Researcher: The target is a VapC family toxin from a type II toxin-antitoxin system of Acidobacteriota, and the binder is a nanobody.

Target sequence: MAAIDTNVLVRLVTRDDAAQAEKADVFVTKHQPVLVTQLSVLELVWVLMSSYGMGKAKVIQVVRALLEMAELDLERPALLEAALETWEGAKADFADCFILETVKAASETPLGAFDATLAKLEGCKRL

Starting nanobody: QVQLQESGGGLVQAGGSLRLSCAASGRTPRFKNVGWFRQAPGKEREFVAAVLLIFDTPYNADSVKGRFTISRDNAKNTVSLQMNSLKPEDTAVYYCAATNSLGFSPDDVDYWGQGTQVTVSS

The two are predicted to dock like this:
Amino acid sequence: MAAIDTNVLVRLVTRDDAAQAEKADVFVTKHQPVLVTQLSVLELVWVLMSSYGMGKAKVIQVVRALLEMAELDLERPALLEAALETWEGAKADFADCFILETVKAASETPLGAFDATLAKLEGCKRL
Amino acid sequence: QVQLQESGGGLVQAGGSLRLSCAASGRTPRFKNVGWFRQAPGKEREFVAAVLLIFDTPYNADSVKGRFTISRDNAKNTVSLQMNSLKPEDTAVYYCAATNSLGFSPDDVDYWGQGTQVTVSS
Repeated sequence: MAAIDTNVLVRLVTRDDAAQAEKADVFVTKHQPVLVTQLSVLELVWVLMSSYGMGKAKVIQVVRALLEMAELDLERPALLEAALETWEGAKADFADCFILETVKAASETPLGAFDATLAKLEGCKRL
Repeated sequence: QVQLQESGGGLVQAGGSLRLSCAASGRTPRFKNVGWFRQAPGKEREFVAAVLLIFDTPYNADSVKGRFTISRDNAKNTVSLQMNSLKPEDTAVYYCAATNSLGFSPDDVDYWGQGTQVTVSS
């Protein structure tokens, strides 16, 4: 099974470089399903928001569409779905929501947090 | 079967605008890309613009960036190409195309329209 990194994901989603998007399409199609790691999804969310100015609602739609693609095998998809759901209703950032859902899945709550927006979520303890 | 029908072609002066439309009819599968190619006399078909439907991402060839805009009308199930600042070099037959795969090269195209002529005079 092959894998792709965050930059390849960015080309697939945004298609802002036609030549690189074409190469990404060929690679993903040839090697499908290709692995997408949890770390690559976290980085993708940050890049889409910070570098491409995408709003939160659009980014959630993009990640949910990635989960539906047969060409991609996203690591721990149930955890990712839970993190998106938590993030949709939260003021905390996506990475914090993903950390929290990882801790919940391991049955290791409470998650100690200094940040007030994260600490308000169920399963956190404000420090 | 699946039919793609182009409309909106014609003759226009340089600097002018045209808007092409592509409508799909018949038993349409879930396309991954819908977009446009063009072919000038004596040349190969070249990519113009497409929408990757799962992300609703429009994308263009470098040669038409800033001048052509592809858009999708979900209510009418159509894809349109707004062509502004037309040049004589844009003269070609424009083909609507759709793919079932992620790629949008001529070899990836599963369904071709019949083509519509665009002529840009000096």

Where is the site?

Modeller: It is mostly helical, with hydrophobic residues such as the target's V13, V62, L66 and M69 alongside charged ones such as R15, D25 and E71. Numbering runs sequentially along each chain, not by an antibody scheme. All structures and outcomes here are computed predictions, with no binding measurements behind them.

Researcher: Each trial is compared with the reference, the best design so far. What does F55Q do, in the binder's CDR2?

Modeller: Predicted binding is far weaker, and the variant cannot be placed reliably. F55 lies against the target's V13, V62, A65, L66 and M69, with a backbone hydrogen bond to K58. Polar glutamine is probably a poor substitute for a ring on so hydrophobic a patch.

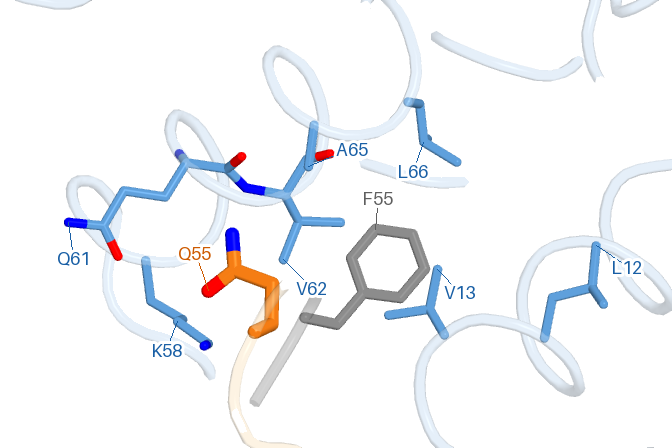
F55Q laid onto the earlier pose near target V13, V62, A65 and L66, with the old side chain gray, the new one orange and target residues blue. The close-ups each come from a single predicted structure, whose polar contacts are dashed; the description keeps to bonds found in a majority of the models.

Researcher: What about G103P in CDR3?

Modeller: It makes predicted binding far stronger and becomes the reference. Glycine only grazes the target's D25, whereas proline rests on D25, V26 and T29. The binder's F104 gains a backbone hydrogen bond to target E22, though binder D108 also nears that like charge. Proline plausibly both fills space and stiffens the loop.

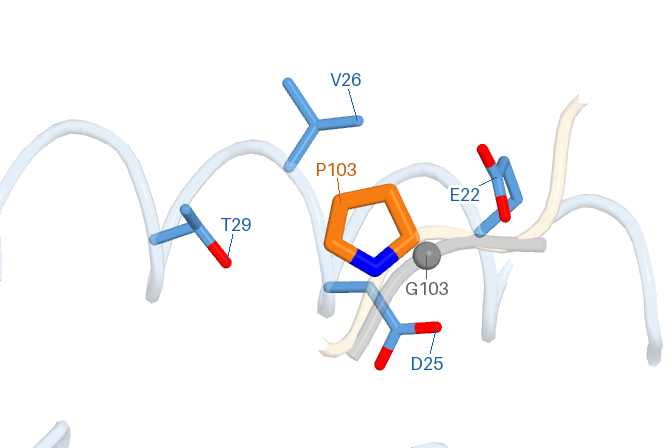
G103P with target E22, D25, V26 and T29.

Researcher: And L52W with T57Y, both in CDR2?

Modeller: The pair is predicted to bind much more weakly, with no dependable pose. In the reference, both residues touch the target's R15, and T57 also contacts T14 and hydrogen-bonds to the V13 backbone. Large rings may not fit, but either mutation could be responsible.

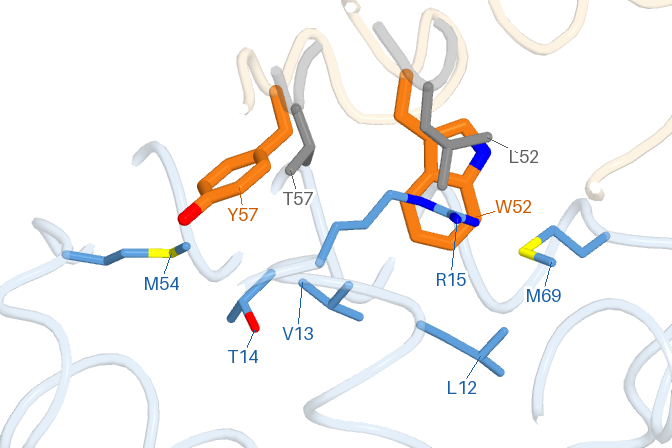
L52W and T57Y with target V13, T14 and R15.

Researcher: How does Y59R in CDR2 fare?

Modeller: Predicted binding falls sharply. Tyrosine lies against the target's R15, and arginine puts another positive charge there, which likely repels it. The hydrogen bond from binder F104 to target E22 also disappears.

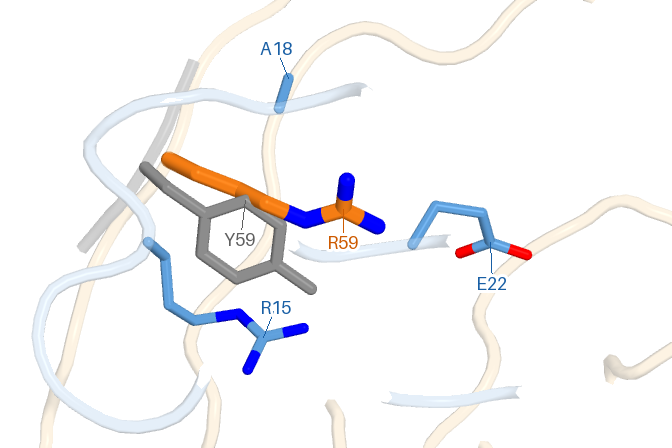
Y59R with target R15, A18 and E22.

Researcher: Take K32R in CDR1 together with L52S.

Modeller: Predicted binding is stronger, so both are carried forward. Arginine keeps lysine's salt bridge to target E71, while the smaller serine only brushes R15. The binder's F55 now reaches target L12, though I54 loses target A65 and L102 loses E71. The gain cannot be assigned to either mutation alone.

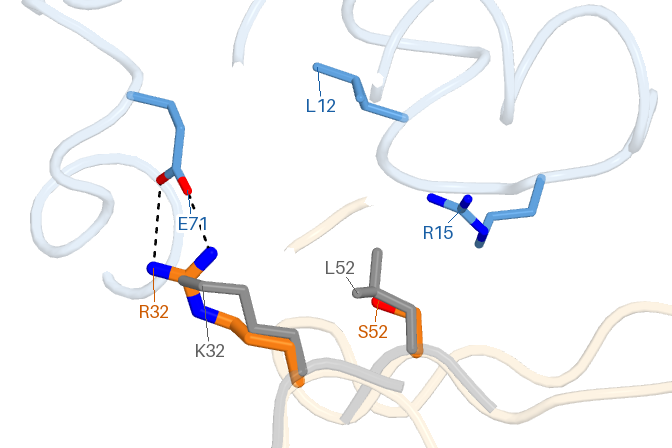
K32R and L52S with target L12, R15 and E71.

Researcher: What happens with P103N?

Modeller: It weakens predicted binding. Asparagine keeps the target's D25 but gives up V26 and T29. Binder F104 also loses its bond to target E22, and Y59 its contact with A18. That suggests proline's compact, nonpolar ring suits this helix better.

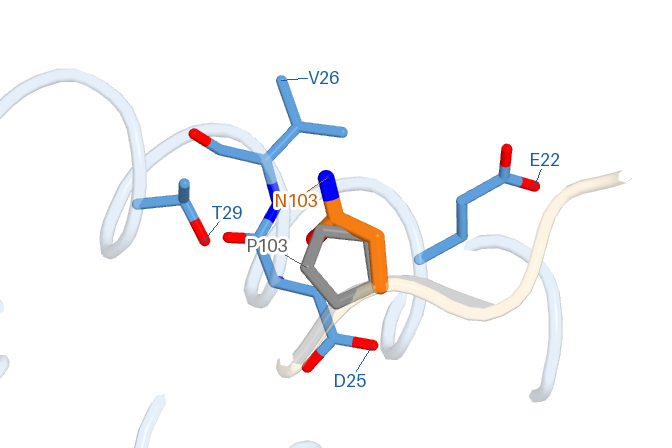
P103N with target D25, V26 and T29.

Researcher: And R32N plus F104Y?

Modeller: Predicted binding is much weaker, and the pose shifts. N32 trades the salt bridge to target E71 for contact with A65 and a hydrogen bond to its backbone. Y104 hydrogen-bonds to D25 instead of E22. The binder's I54 leaves target M69, and F55 leaves L12 and touches M54. The new contacts apparently fail to compensate, but the mutations' effects cannot be separated.

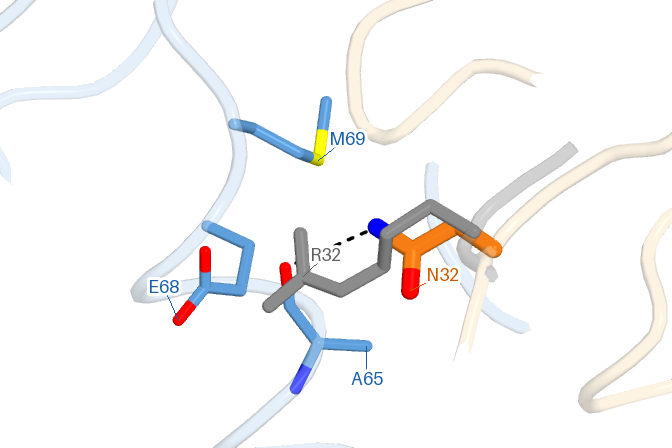
R32N with target A65, E68 and M69, the old binder laid onto the new pose.

Researcher: What does Y59E give?

Modeller: Far weaker predicted binding. Glutamate keeps tyrosine's contacts with target R15 and A18 and even adds a salt bridge to R15, so the contacts do not explain the drop. Since arginine also does badly, the aromatic ring may matter more here than charge pairing.

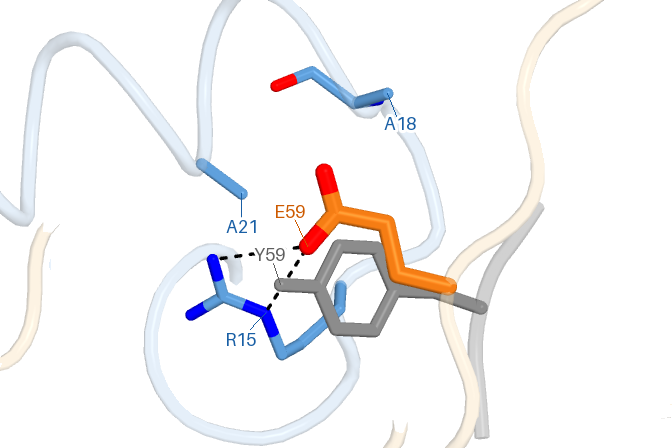
Y59E with target R15, A18 and A21.

Researcher: How about I54P in CDR2?

Modeller: Predicted binding strengthens, making this the reference. Proline touches the target's M69 as isoleucine does, so the contact changes lie elsewhere. Binder L102 gains target V28 and E71, while Y59 loses A18, and F104 and the like-charged D108 part from E22. A stiffer CDR2 may seat the nanobody slightly differently.

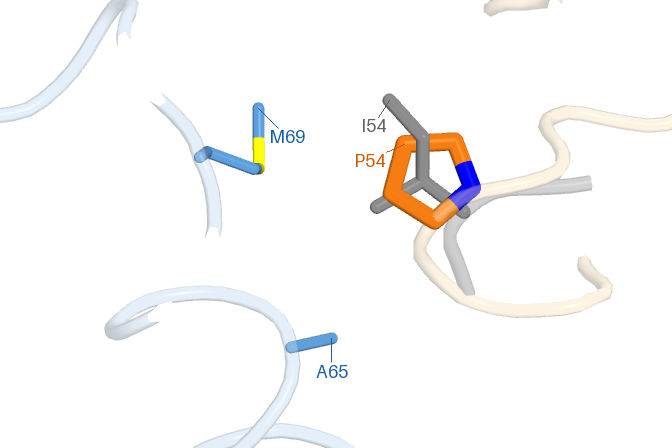
I54P with target A65 and M69.

Researcher: What comes of V34I in CDR1?

Modeller: A large loss in predicted binding. Neither residue makes lasting contact with the target, yet binder L102 loses target V28, M69 and E71, while S52 gains a hydrogen bond to R15 and P54 reaches A65. The extra methyl group may disturb how the loops are supported.

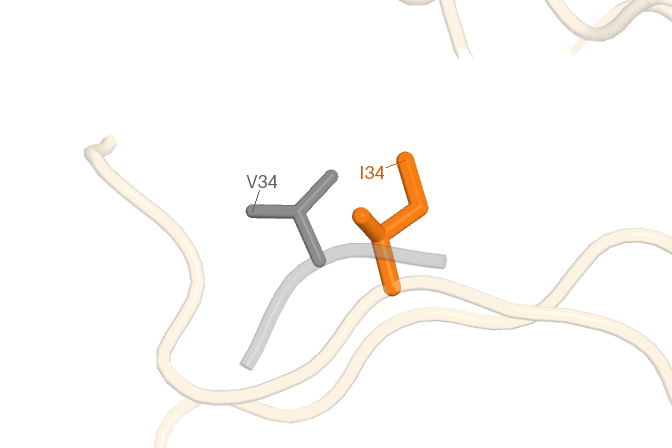
V34I, with no target residue close enough to draw.

Researcher: And N100Y in CDR3?

Modeller: Predicted binding is essentially unchanged, so N100 stays. Asparagine has no steady target contact and tyrosine merely skims E71, probably too lightly to matter.

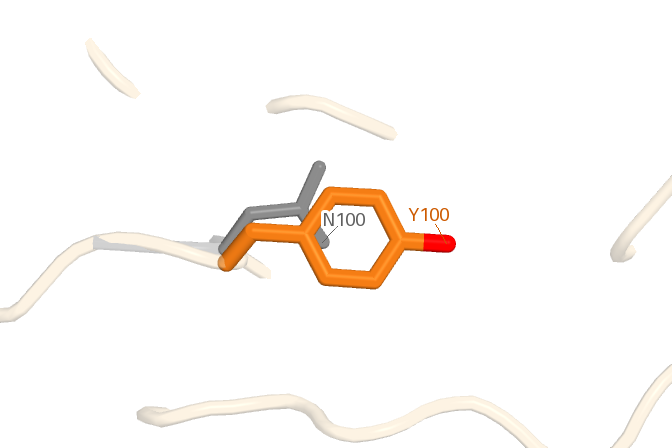
N100Y, with no target residue near enough to show.

Researcher: Suppose N100Y is combined with P29S in CDR1.

Modeller: The combination is level with the reference in predicted binding and is not kept. Neither proline nor serine at binder position 29 engages the target consistently, and Y100 again just brushes E71.

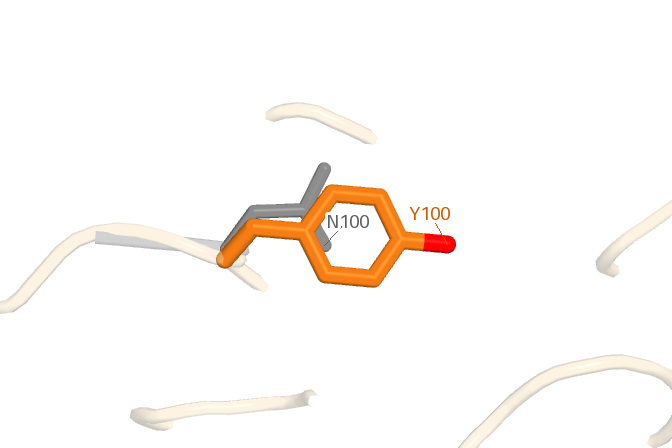
N100Y in the double mutant, with no target residue in drawing range.

Researcher: What about V109I in CDR3?

Modeller: Predicted binding becomes far weaker. Neither side chain holds a contact with the target, so the interface offers no explanation. An effect on the loop's shape is possible, but that is a guess.

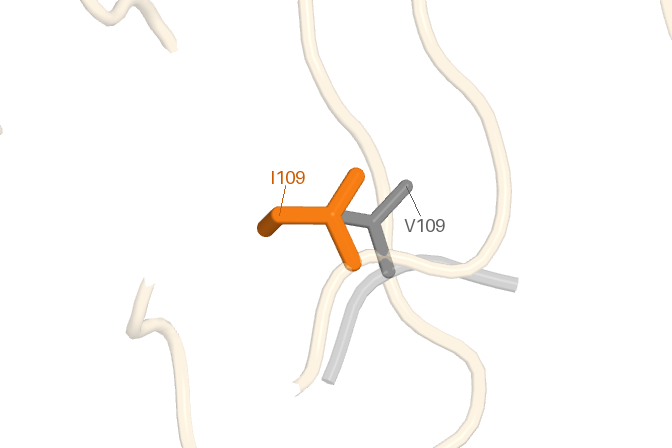
V109I, with no target residue close enough to draw.

Researcher: And P29S by itself?

Modeller: It makes no appreciable difference to predicted binding, and the reference stands. The position stays clear of the interface and seems to tolerate either residue.

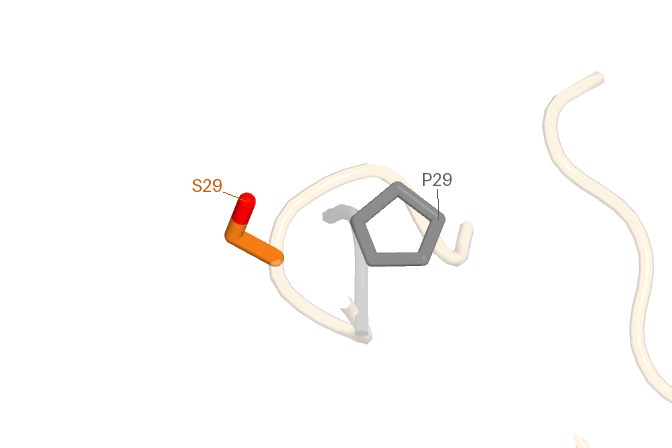
P29S, with the old binder laid onto the new pose and no target residue near enough to show.

Researcher: How does R30G in CDR1 do with S52L?

Modeller: Binding is predicted to be much weaker, and no trustworthy pose emerges. Glycine removes R30's salt bridge to target E68, and leucine adds bulk where serine grazes L12 and R15. Earlier references accommodate L52, which casts suspicion on R30G, but this trial does not isolate it.

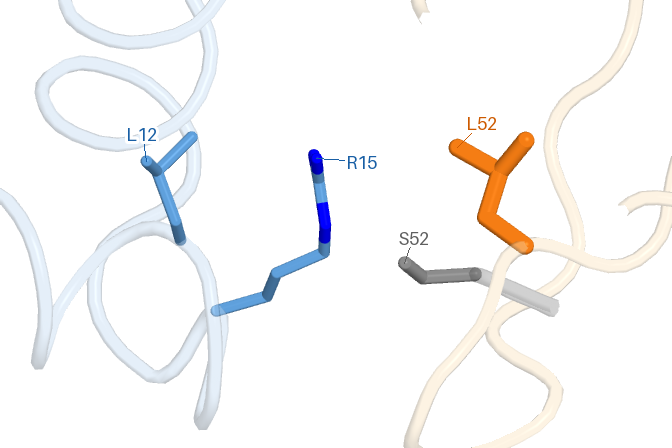
S52L with target L12 and R15.

Researcher: What is the effect of P103D?

Modeller: It greatly weakens predicted binding. Proline's contacts with target D25, V26 and T29 vanish, and aspartate sits near the negative E22. Repulsion on top of lost packing may be why it costs more than asparagine.

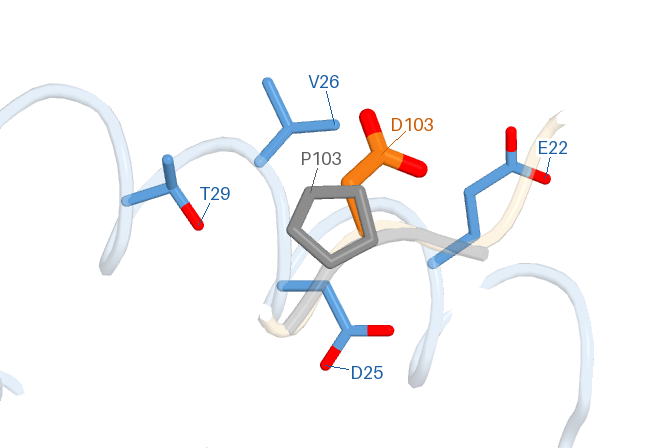
P103D with target E22, D25, V26 and T29.

Researcher: And L102Y in CDR3?

Modeller: Here predicted binding is far weaker. Tyrosine keeps the target's D25, M69 and E71 but loses V28, while binder S52 and P54 settle against R15 and A65 respectively. The long, flat ring may fit less well than branched leucine.

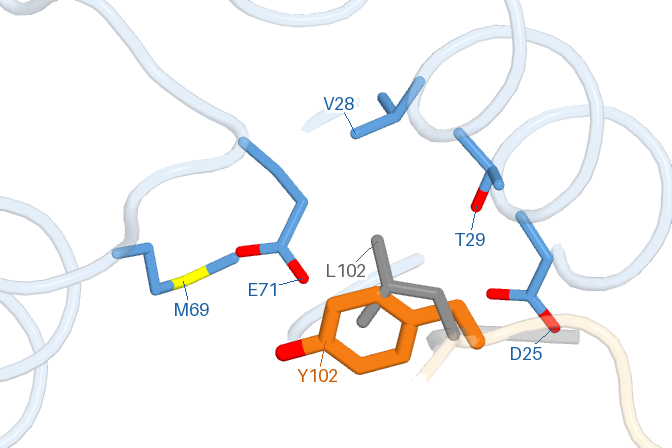
L102Y with target D25, V28, M69 and E71.

Researcher: What about T57H with P103F?

Modeller: Much weaker predicted binding, with the pose left uncertain. The mutations replace threonine, which bonds to the target's V13 backbone, and proline, which rests on D25, V26 and T29. Either larger side chain could be crowding the interface.

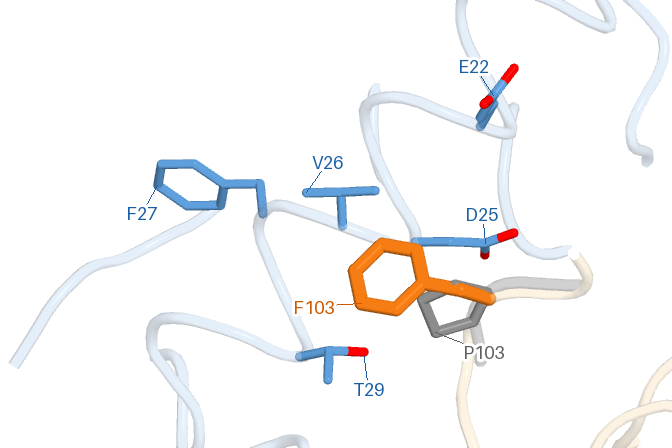
P103F laid onto the earlier pose near target D25, V26 and T29.

Researcher: Which design is best overall?

Modeller: The one carrying K32R, L52S, I54P and G103P. Its predicted binding is far stronger than the starting design's, and its interface is modelled with confidence.

Final nanobody: QVQLQESGGGLVQAGGSLRLSCAASGRTPRFRNVGWFRQAPGKEREFVAAVSLPFDTPYNADSVKGRFTISRDNAKNTVSLQMNSLKPEDTAVYYCAATNSLPFSPDDVDYWGQGTQVTVSS

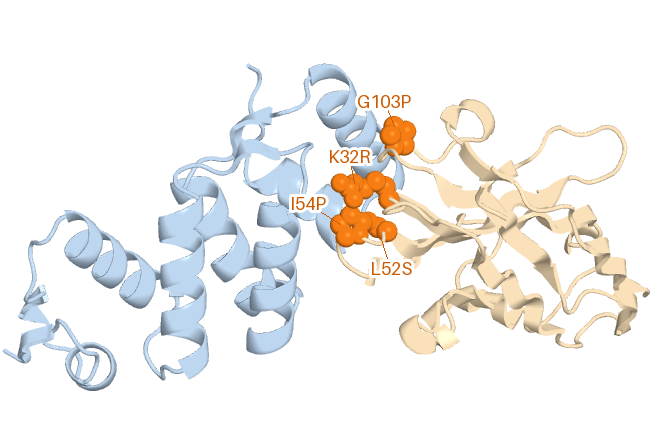
The final complex, with the target pale blue, the binder pale orange and side chains that differ from the start as orange spheres.

Researcher: So what does this target want from a binder?

Modeller: The predictions favor nonpolar side chains that fit closely. Binder F55 covers the target's L12, V13, V62, A65, L66 and M69, with P54 also on M69. L102 reaches V28 and M69, and P103 sits on D25, V26 and T29.

Around these, they favor an aromatic Y59 against the target's R15, a small T57 bonding to the V13 backbone, and positive R30 and R32 paired with E68 and E71. A small residue at 52 also appears to suit. Support for positions 30, 32, 52 and 57 is less direct, because they change only in paired mutations.

They disfavor glutamine at binder position 55, either charge at 59, polar or acidic residues at 103, and tyrosine at 102. Positions 29 and 100 tolerate the changes tried, but V34 and V109 are best left alone, even though neither steadily touches the target.